Mutating a nanobody against the tail terminator

Target, the tail terminator (possibly a single domain of it): MSARHFIYGSMVEDSELLELVGELNPRIFAKKTMTSSKEIHPFIVYKLGNETLEVANEEWEASRQFFQIWVHDYHDSDTGDYETIDKVIERLRKIFYLKNSKEEGVWITNWVETSQDLNDDTLNTLFKYVRFQLIRRAQ

Starting binder, a nanobody (VHH), numbered sequentially along the chain, as is the target: QVQLQESGGGLVQPGGSLRLSCAASGSISDYNLVGWYRQAPGKQREPVAISTRGGRTNYAEPVKGRFTISRDNAQNKVYLQMNSLKPEDTAVYYCWLRSPWEYGESWGQGTQVTVSS

Co-folded model of the target and the binder:
Amino acid sequence: MSARHFIYGSMVEDSELLELVGELNPRIFAKKTMTSSKEIHPFIVYKLGNETLEVANEEWEASRQFFQIWVHDYHDSDTGDYETIDKVIERLRKIFYLKNSKEEGVWITNWVETSQDLNDDTLNTLFKYVRFQLIRRAQ
Amino acid sequence: QVQLQESGGGLVQPGGSLRLSCAASGSISDYNLVGWYRQAPGKQREPVAISTRGGRTNYAEPVKGRFTISRDNAQNKVYLQMNSLKPEDTAVYYCWLRSPWEYGESWGQGTQVTVSS
């Protein structure tokens, strides 16, 4: 099992997150490409960063890999705010709070940073991102 | 490459039951989501039920309490037990899998369920 399966699986197994991003077809995507429907908000995009060696000895290796999760909500000119985005981020921080998985070889996850309030004029959304790291067995 | 085939559809009277089965040509244990969609004549395809790899289930409001999704990872099958069927449940039912790649979802060919006296 891969780090990608671990990250996505951890999100879709969380009922409170799915209440926010869709219980029957979760709006959790591995790419920034989106459908144009207003009814697809809020949505999540996640992306893995470089996997780098954390520690090695004669018996085993461990790697570190950052992953970043963007939370977007639709914004028209009159009504947008960050309340729903902040709820999603708070839930993501709970999901990945010191999380581990024997099956995927993940030893621990740590929160790294949460962004300031941002907006995307191309998608017509407000957004924030949260960044985590994971440490796992390299092989 | 994973192919899905539904079975168990048919004609049933209101109040009756059916159990749909979906056989996969490969392992379903790698898929974080499995589920069922349906499409009634002249309507858009809509989700009915999902099951996560960890065993959580969610249902569309019109079927809550009447339908039960389950999966058998060892036999690579997904099931939908449909009880207390209503004429409004008449539709083609599709089995469906999603992986974390957002790669094109795997869909079955569909099985017709008709609820009519």
């Amino acid at each position: 099992m891969s780090a990608r399966h671990f990250i996505y699986g951890s999100m879709v197994e969380d009922s409170e997150l799915l209440e926010l991003v869709g219980e029957l077809n979760p709006r959790i995507f591995a790419k920034k490409t989106m459908t144009s429907s207003k009814e697809i908000h809020p949505f999540i995009v996640y992306k893995l960063g470089n996997e780098t060696l954390e520690v090695a000895n004669e018996e085993w290796e461990a790697s570190r890999q950052f992953f970043q999760i963007w939370v977007h909500d639709y914004h028209d000119s009159d009504t947008g705010d960050y309340e729903t985005i902040d709820k999603v981020i708070e839930r993501l921080r709970k999901i990945f709070y010191l999380k581990n998985s024997k099956e995927e070889g993940v030893w621990i996850t740590n929160w790294v940073e949460t962004s300031q309030d941002l907006n995307d004029d191309t998608l017509n959304t407000l957004f924030k991102y949260v960044r985590f790291q994971l440490i796992r067995r390299a092989q | 490459q994973v192919q899905l085939q539904e079975s168990g559809g048919g004609l049933v009277q209101p109040g009756g039951s059916l159990r749909l089965s979906c056989a996969a040509s490969g392992s379903i244990s790698d898929y974080n989501l499995v589920g069922w969609y349906r499409q009634a004549p002249g309507k858009q395809r809509e989700p009915v039920a999902i099951s996560t790899r960890g065993g959580r289930t969610n249902y569309a409001e019109p079927v809550k309490g009447r339908f039960t999704i389950s999966r058998d990872n060892a036999q690579n099958k997904v099931y939908l037990q449909m009880n207390s069927l209503k004429p409004e449940d008449t539709a083609v039912y599709y089995c469906w899998l999603r992986s974390p790649w957002e790669y094109g979802e795997s869909w079955g060919q569909g099985t017709q369920v008709t609820v009519s006296s």

All structures and effects on binding described here were predicted by computation, and none was measured.

Step 1. Changing W to Y at position 101, in the binder's CDR3, left the modelled interaction about as strong as before. W101 had rested against the target's helical residue R4, and tyrosine kept that contact while also reaching the neighbouring H5. One aromatic ring apparently served as well as the other. The starting design remained the template, the best design so far and the basis for the next mutation.

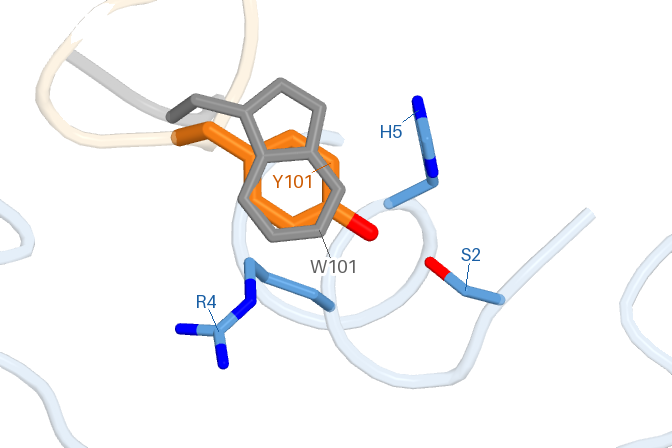
W to Y at position 101 beside target S2, R4 and H5, with the old side chain in gray, the new one in orange and target residues in blue. Dashes in these pictures mark polar contacts in a single prediction; a bond that most other predictions lack is treated as absent in the text.

Step 2. With P to I at position 100, in CDR3, the modelled interaction became much weaker. P100 had sat against target R4, H5 and Y8 and made a backbone hydrogen bond to target Y46. Isoleucine retained only H5 and Y8. Farther away, binder L33 lost contact with target V12, and binder R53 lost its backbone hydrogen bond to target E13. These scattered losses suggested that the larger side chain fitted poorly against the helix and shifted the binder. Proline was kept.

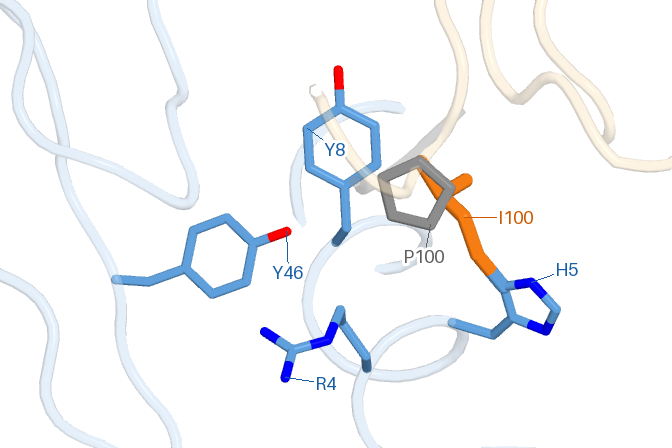
P to I at position 100, with target R4, H5, Y8 and Y46.

Step 3. The mutation N to Y at position 58, in CDR2, had no appreciable effect on predicted affinity. N58 had touched target E23 and hydrogen-bonded to its backbone. Tyrosine gave up that bond but lay against both E23 and L18 of the target, while binder Y37 lost its hydrogen bond to target N25. Added nonpolar contact may have offset the lost polar ones. The template was unchanged.

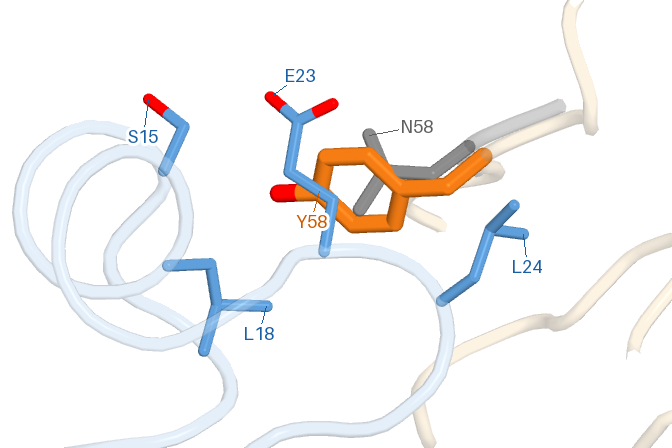
N to Y at position 58, with target L18, E23 and L24.

Step 4. Together, N to H at position 32, in CDR1, and E to P at position 102, in CDR3, strengthened the modelled interaction. N32 had contacted only target Y8. Histidine spread along the same helix over Y8, G9 and V12 and hydrogen-bonded to the backbone of target H5, as suited a flat ring with polar nitrogens. Neither residue at position 102 contacted the target consistently, although proline could have stiffened the loop. Binder R53 lost a salt bridge to target E104. The new contacts pointed to histidine, but the paired change left the credit unresolved. Both mutations entered the template.

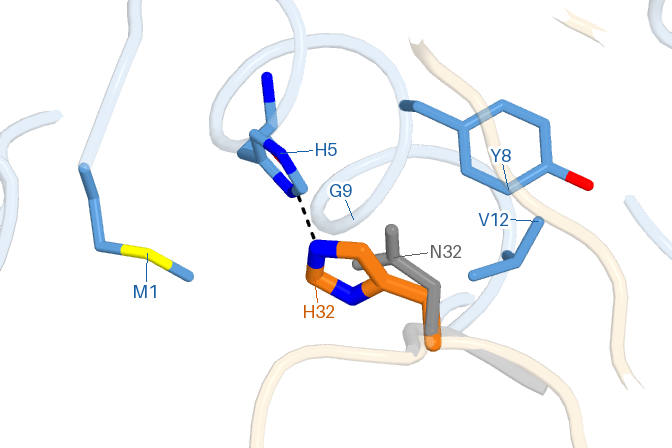
N to H at position 32, with target H5, Y8, G9 and V12.

Step 5. After G to S at position 54, in CDR2, the modelled interaction was essentially unchanged. Serine preserved the backbone hydrogen bond that glycine had made to target E13 and added another through its hydroxyl. The extra bond brought no evident benefit, perhaps because it merely replaced bonds to water. Glycine stayed in the template.

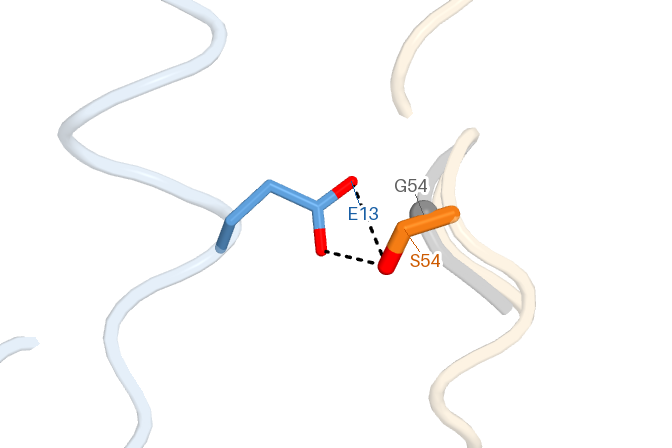
G to S at position 54, with target E13.

Step 6. The combination of R to Q at position 56, in CDR2, and Y to V at position 103, in CDR3, was expected to reduce affinity. R56 had touched target S15 and hydrogen-bonded to the backbone of target V12, whereas the shorter glutamine kept only the S15 contact. Binder Y103 had lain against target F29, but valine merely grazed target A30. Binder H32 gained contact with target H5. Both substitutions shortened a side chain and gave up an interaction, so either could have caused the decline. Neither was kept.

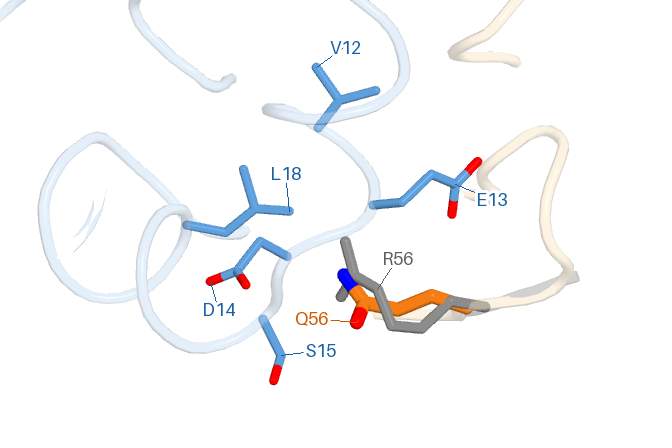
R to Q at position 56, with target V12, E13 and S15.

Step 7. Substituting H to I at position 32, in CDR1, made the modelled interaction weaker. Isoleucine touched target H5 and Y8, but it could not reproduce histidine's hydrogen bond to the H5 backbone and no longer covered G9 or V12. Binder D30 gained a backbone hydrogen bond to target H5 and binder L33 reached target Y8, while binder R53 lost its backbone bond to target E13. The site appeared to prefer a polar ring to purely hydrophobic bulk, and H32 was retained.

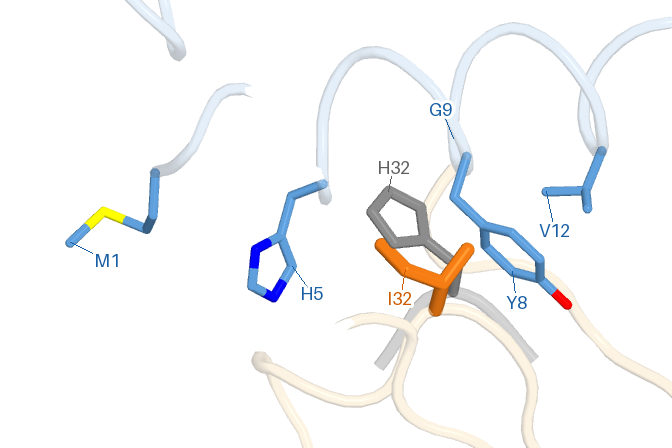
H to I at position 32, with target H5, Y8, G9 and V12.

Step 8. The mutation W to E at position 101, in CDR3, was expected to enhance affinity. Tryptophan had simply leaned on target R4. Glutamate maintained that contact, formed a salt bridge with the arginine and hydrogen-bonded to target S2. Since tyrosine had made no difference here in step 1, the gain probably came from placing a complementary negative charge beside R4. E101 became part of the template.

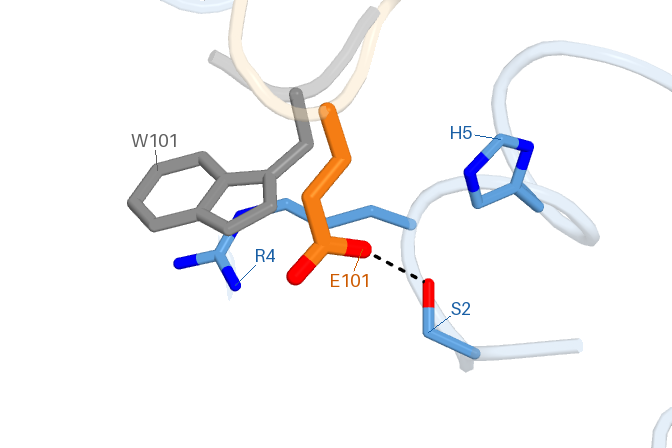
W to E at position 101, with target S2, R4 and H5.

Step 9. On changing R to Y at position 53, in CDR2, the modelled interaction weakened sharply. The backbone hydrogen bond to target E13 survived, but the salt bridge with target E103 gave way to a hydrogen bond from the neutral tyrosine. Binder D30, T52 and P100 also lost their close fit against target M1, E13 and H5, respectively. The charge pair had probably helped to seat the wider interface. Arginine was kept.

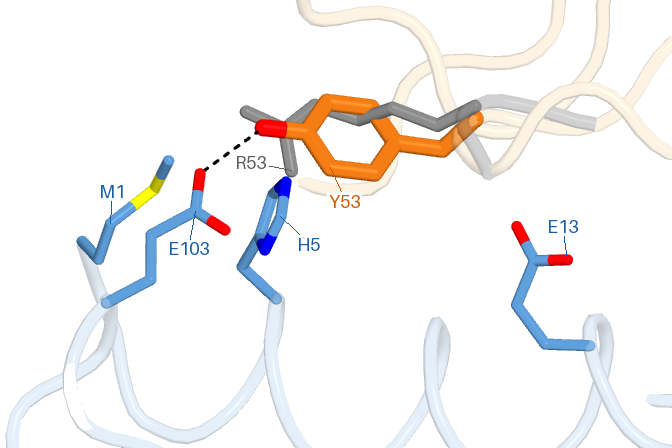
R to Y at position 53, with target M1, H5, E13 and E103.

Step 10. Predicted affinity was about the same with N to D at position 58, in CDR2. Aspartate lost asparagine's hydrogen bond to the backbone of target E23 and placed a negative charge near that acidic residue. It touched target L24 instead, and binder R56 formed a hydrogen bond to the backbone of target V12, which may have compensated. Taken with step 3, this suggested a tolerant position. The template kept N58.

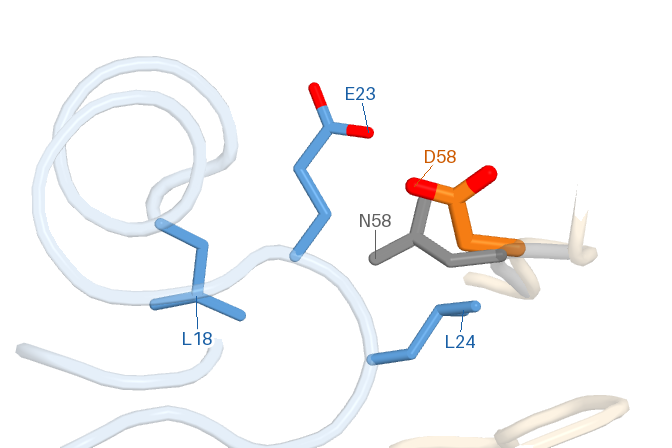
N to D at position 58, with target L18, E23 and L24.

Step 11. With I to L at position 50, in CDR2, the modelled interaction grew stronger. Both isomers made hydrophobic contact with L24 in a target loop. The difference appeared nearby, where binder Y37 and W96 now fitted against target N25. Leucine branches farther from the backbone than isoleucine, and this shape may have let the loop settle more closely onto the nanobody. L50 was carried forward.

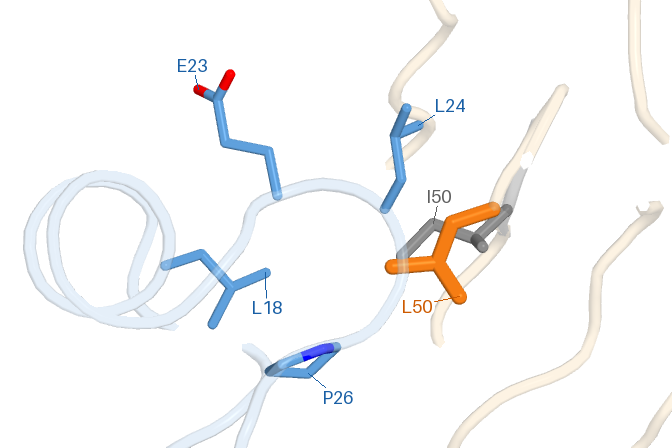
I to L at position 50, with target E23, L24 and P26.

Step 12. The paired CDR3 mutations S to R at position 99 and P to V at position 100 scarcely altered the modelled interaction. S99 had only brushed target H5, and arginine found no lasting partner. Valine kept proline's contacts with target H5 and Y8 and added R4. Binder Y103 gained a hydrogen bond to the backbone of target I28, but binder D30 came near the like-charged target E103. Binder H32 lost its hold on the target H5 side chain, and binder R98 lost its bond to the backbone of target P26. Gains and losses seemed to cancel. In this pairing at least, a residue close to proline in size was tolerated at position 100. Neither mutation was adopted.

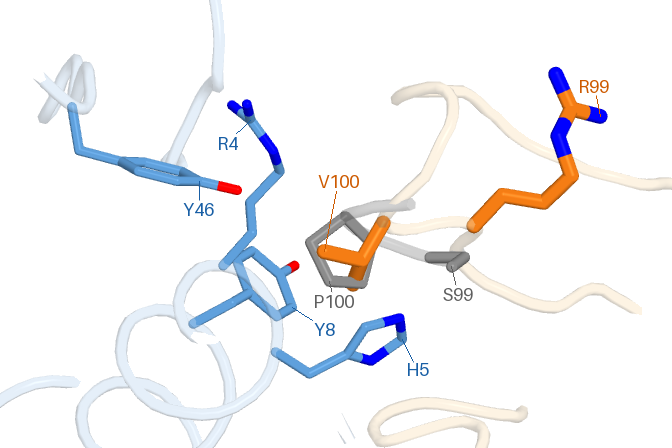
P to V at position 100 and S to R at position 99, with target R4, H5, Y8 and Y46.

Step 13. Changing Y to L at position 59, in CDR2, was expected to leave affinity much as it was. Tyrosine and leucine each made only glancing contact with target L24, so removing the ring probably cost little at the interface. Y59 remained in the template.

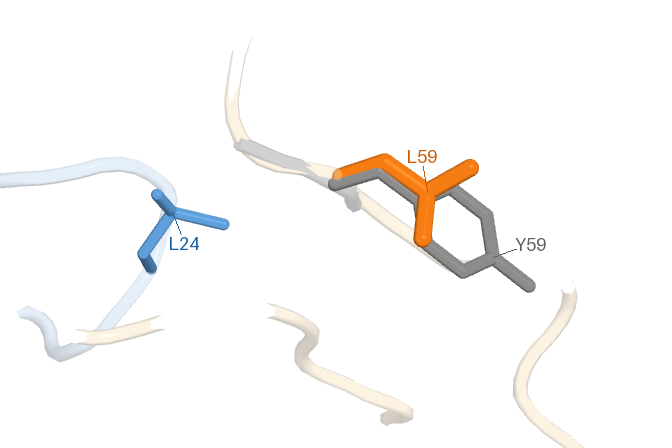
Y to L at position 59, with target L24.

Step 14. The mutation L to F at position 50, in CDR2, was expected to reduce affinity greatly. Phenylalanine kept leucine's contact with target L24 and extended to target N25, but binder Y37 lost its hydrogen bond to N25. Binder L33 also lost contact with target Y8 and V12. The ring was probably too large for the space and displaced neighbouring interactions. Leucine was retained.

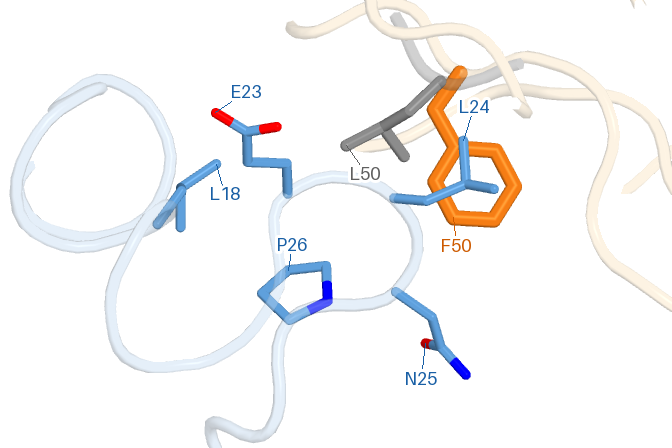
L to F at position 50, with target L24, N25 and P26.

Step 15. With Y to F at position 59, in CDR2, the modelled interaction held steady. Phenylalanine, like tyrosine, only skimmed target L24. The hydroxyl thus seemed as dispensable as the whole ring had been in step 13. The template was left as it stood.

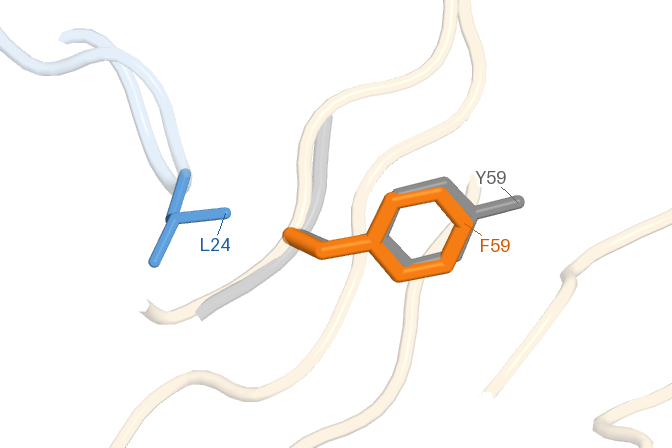
Y to F at position 59, with target L24.

Step 16. Combining H to N at position 32, in CDR1, with P to D at position 100, in CDR3, made the modelled interaction far weaker. Back at position 32, asparagine touched only target Y8, forfeiting histidine's contacts with H5 and G9 and its hydrogen bonds to the H5 backbone and side chain. Aspartate at position 100 made such bonds to H5 itself, kept proline's contacts with H5 and Y8, and reached target R4. However, binder D30, L33 and W96 lost contact with target M1, Y8 and N25, respectively. Losing the histidine ring and partly burying a charge could both have been costly, but their effects could not be separated. Neither mutation was kept.

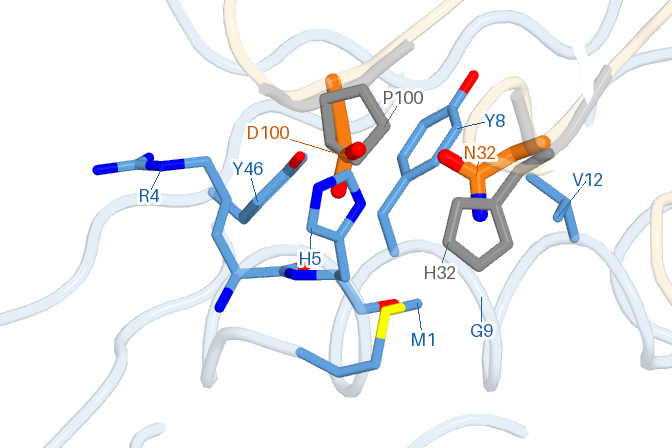
P to D at position 100 and H to N at position 32, with target R4, H5, Y8 and G9.

The best design was the template established in step 11, carrying N to H at position 32, I to L at position 50, W to E at position 101 and E to P at position 102. Its modelled interaction was far stronger than that of the starting nanobody, and its interface was predicted with confidence.

Final sequence: QVQLQESGGGLVQPGGSLRLSCAASGSISDYHLVGWYRQAPGKQREPVALSTRGGRTNYAEPVKGRFTISRDNAQNKVYLQMNSLKPEDTAVYYCWLRSPEPYGESWGQGTQVTVSS

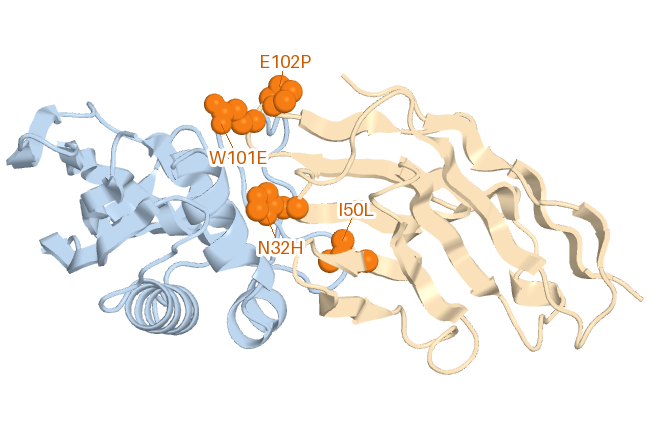
The whole final complex, with the target in pale blue, the binder in pale orange and the side chains that differ from the start as orange spheres.

The predictions favored a binder with complementary charges at two sites: an acidic residue at position 101 facing target R4 and S2, and arginine at position 53 facing target E103. Along the target helix bearing H5, Y8, G9 and V12, they favored the polar ring of histidine at position 32 and a compact residue such as proline at position 100, supported by binder L33. Binder T52 and the backbone at positions 53 and 54 supplied hydrogen bonds to target E13. At the target loop from L24 to P26, leucine was preferred at position 50, with binder Y37 and R98 hydrogen-bonding to N25. Binder R56 and Y103 seemed worth preserving, although they were tested only together, while positions 54, 58 and 59 tolerated the substitutions tried without gain. The changes to avoid, according to the models, were phenylalanine at position 50, a neutral ring in place of the charge at position 53, isoleucine at position 32 or 100, and asparagine at position 32 combined with aspartate at position 100.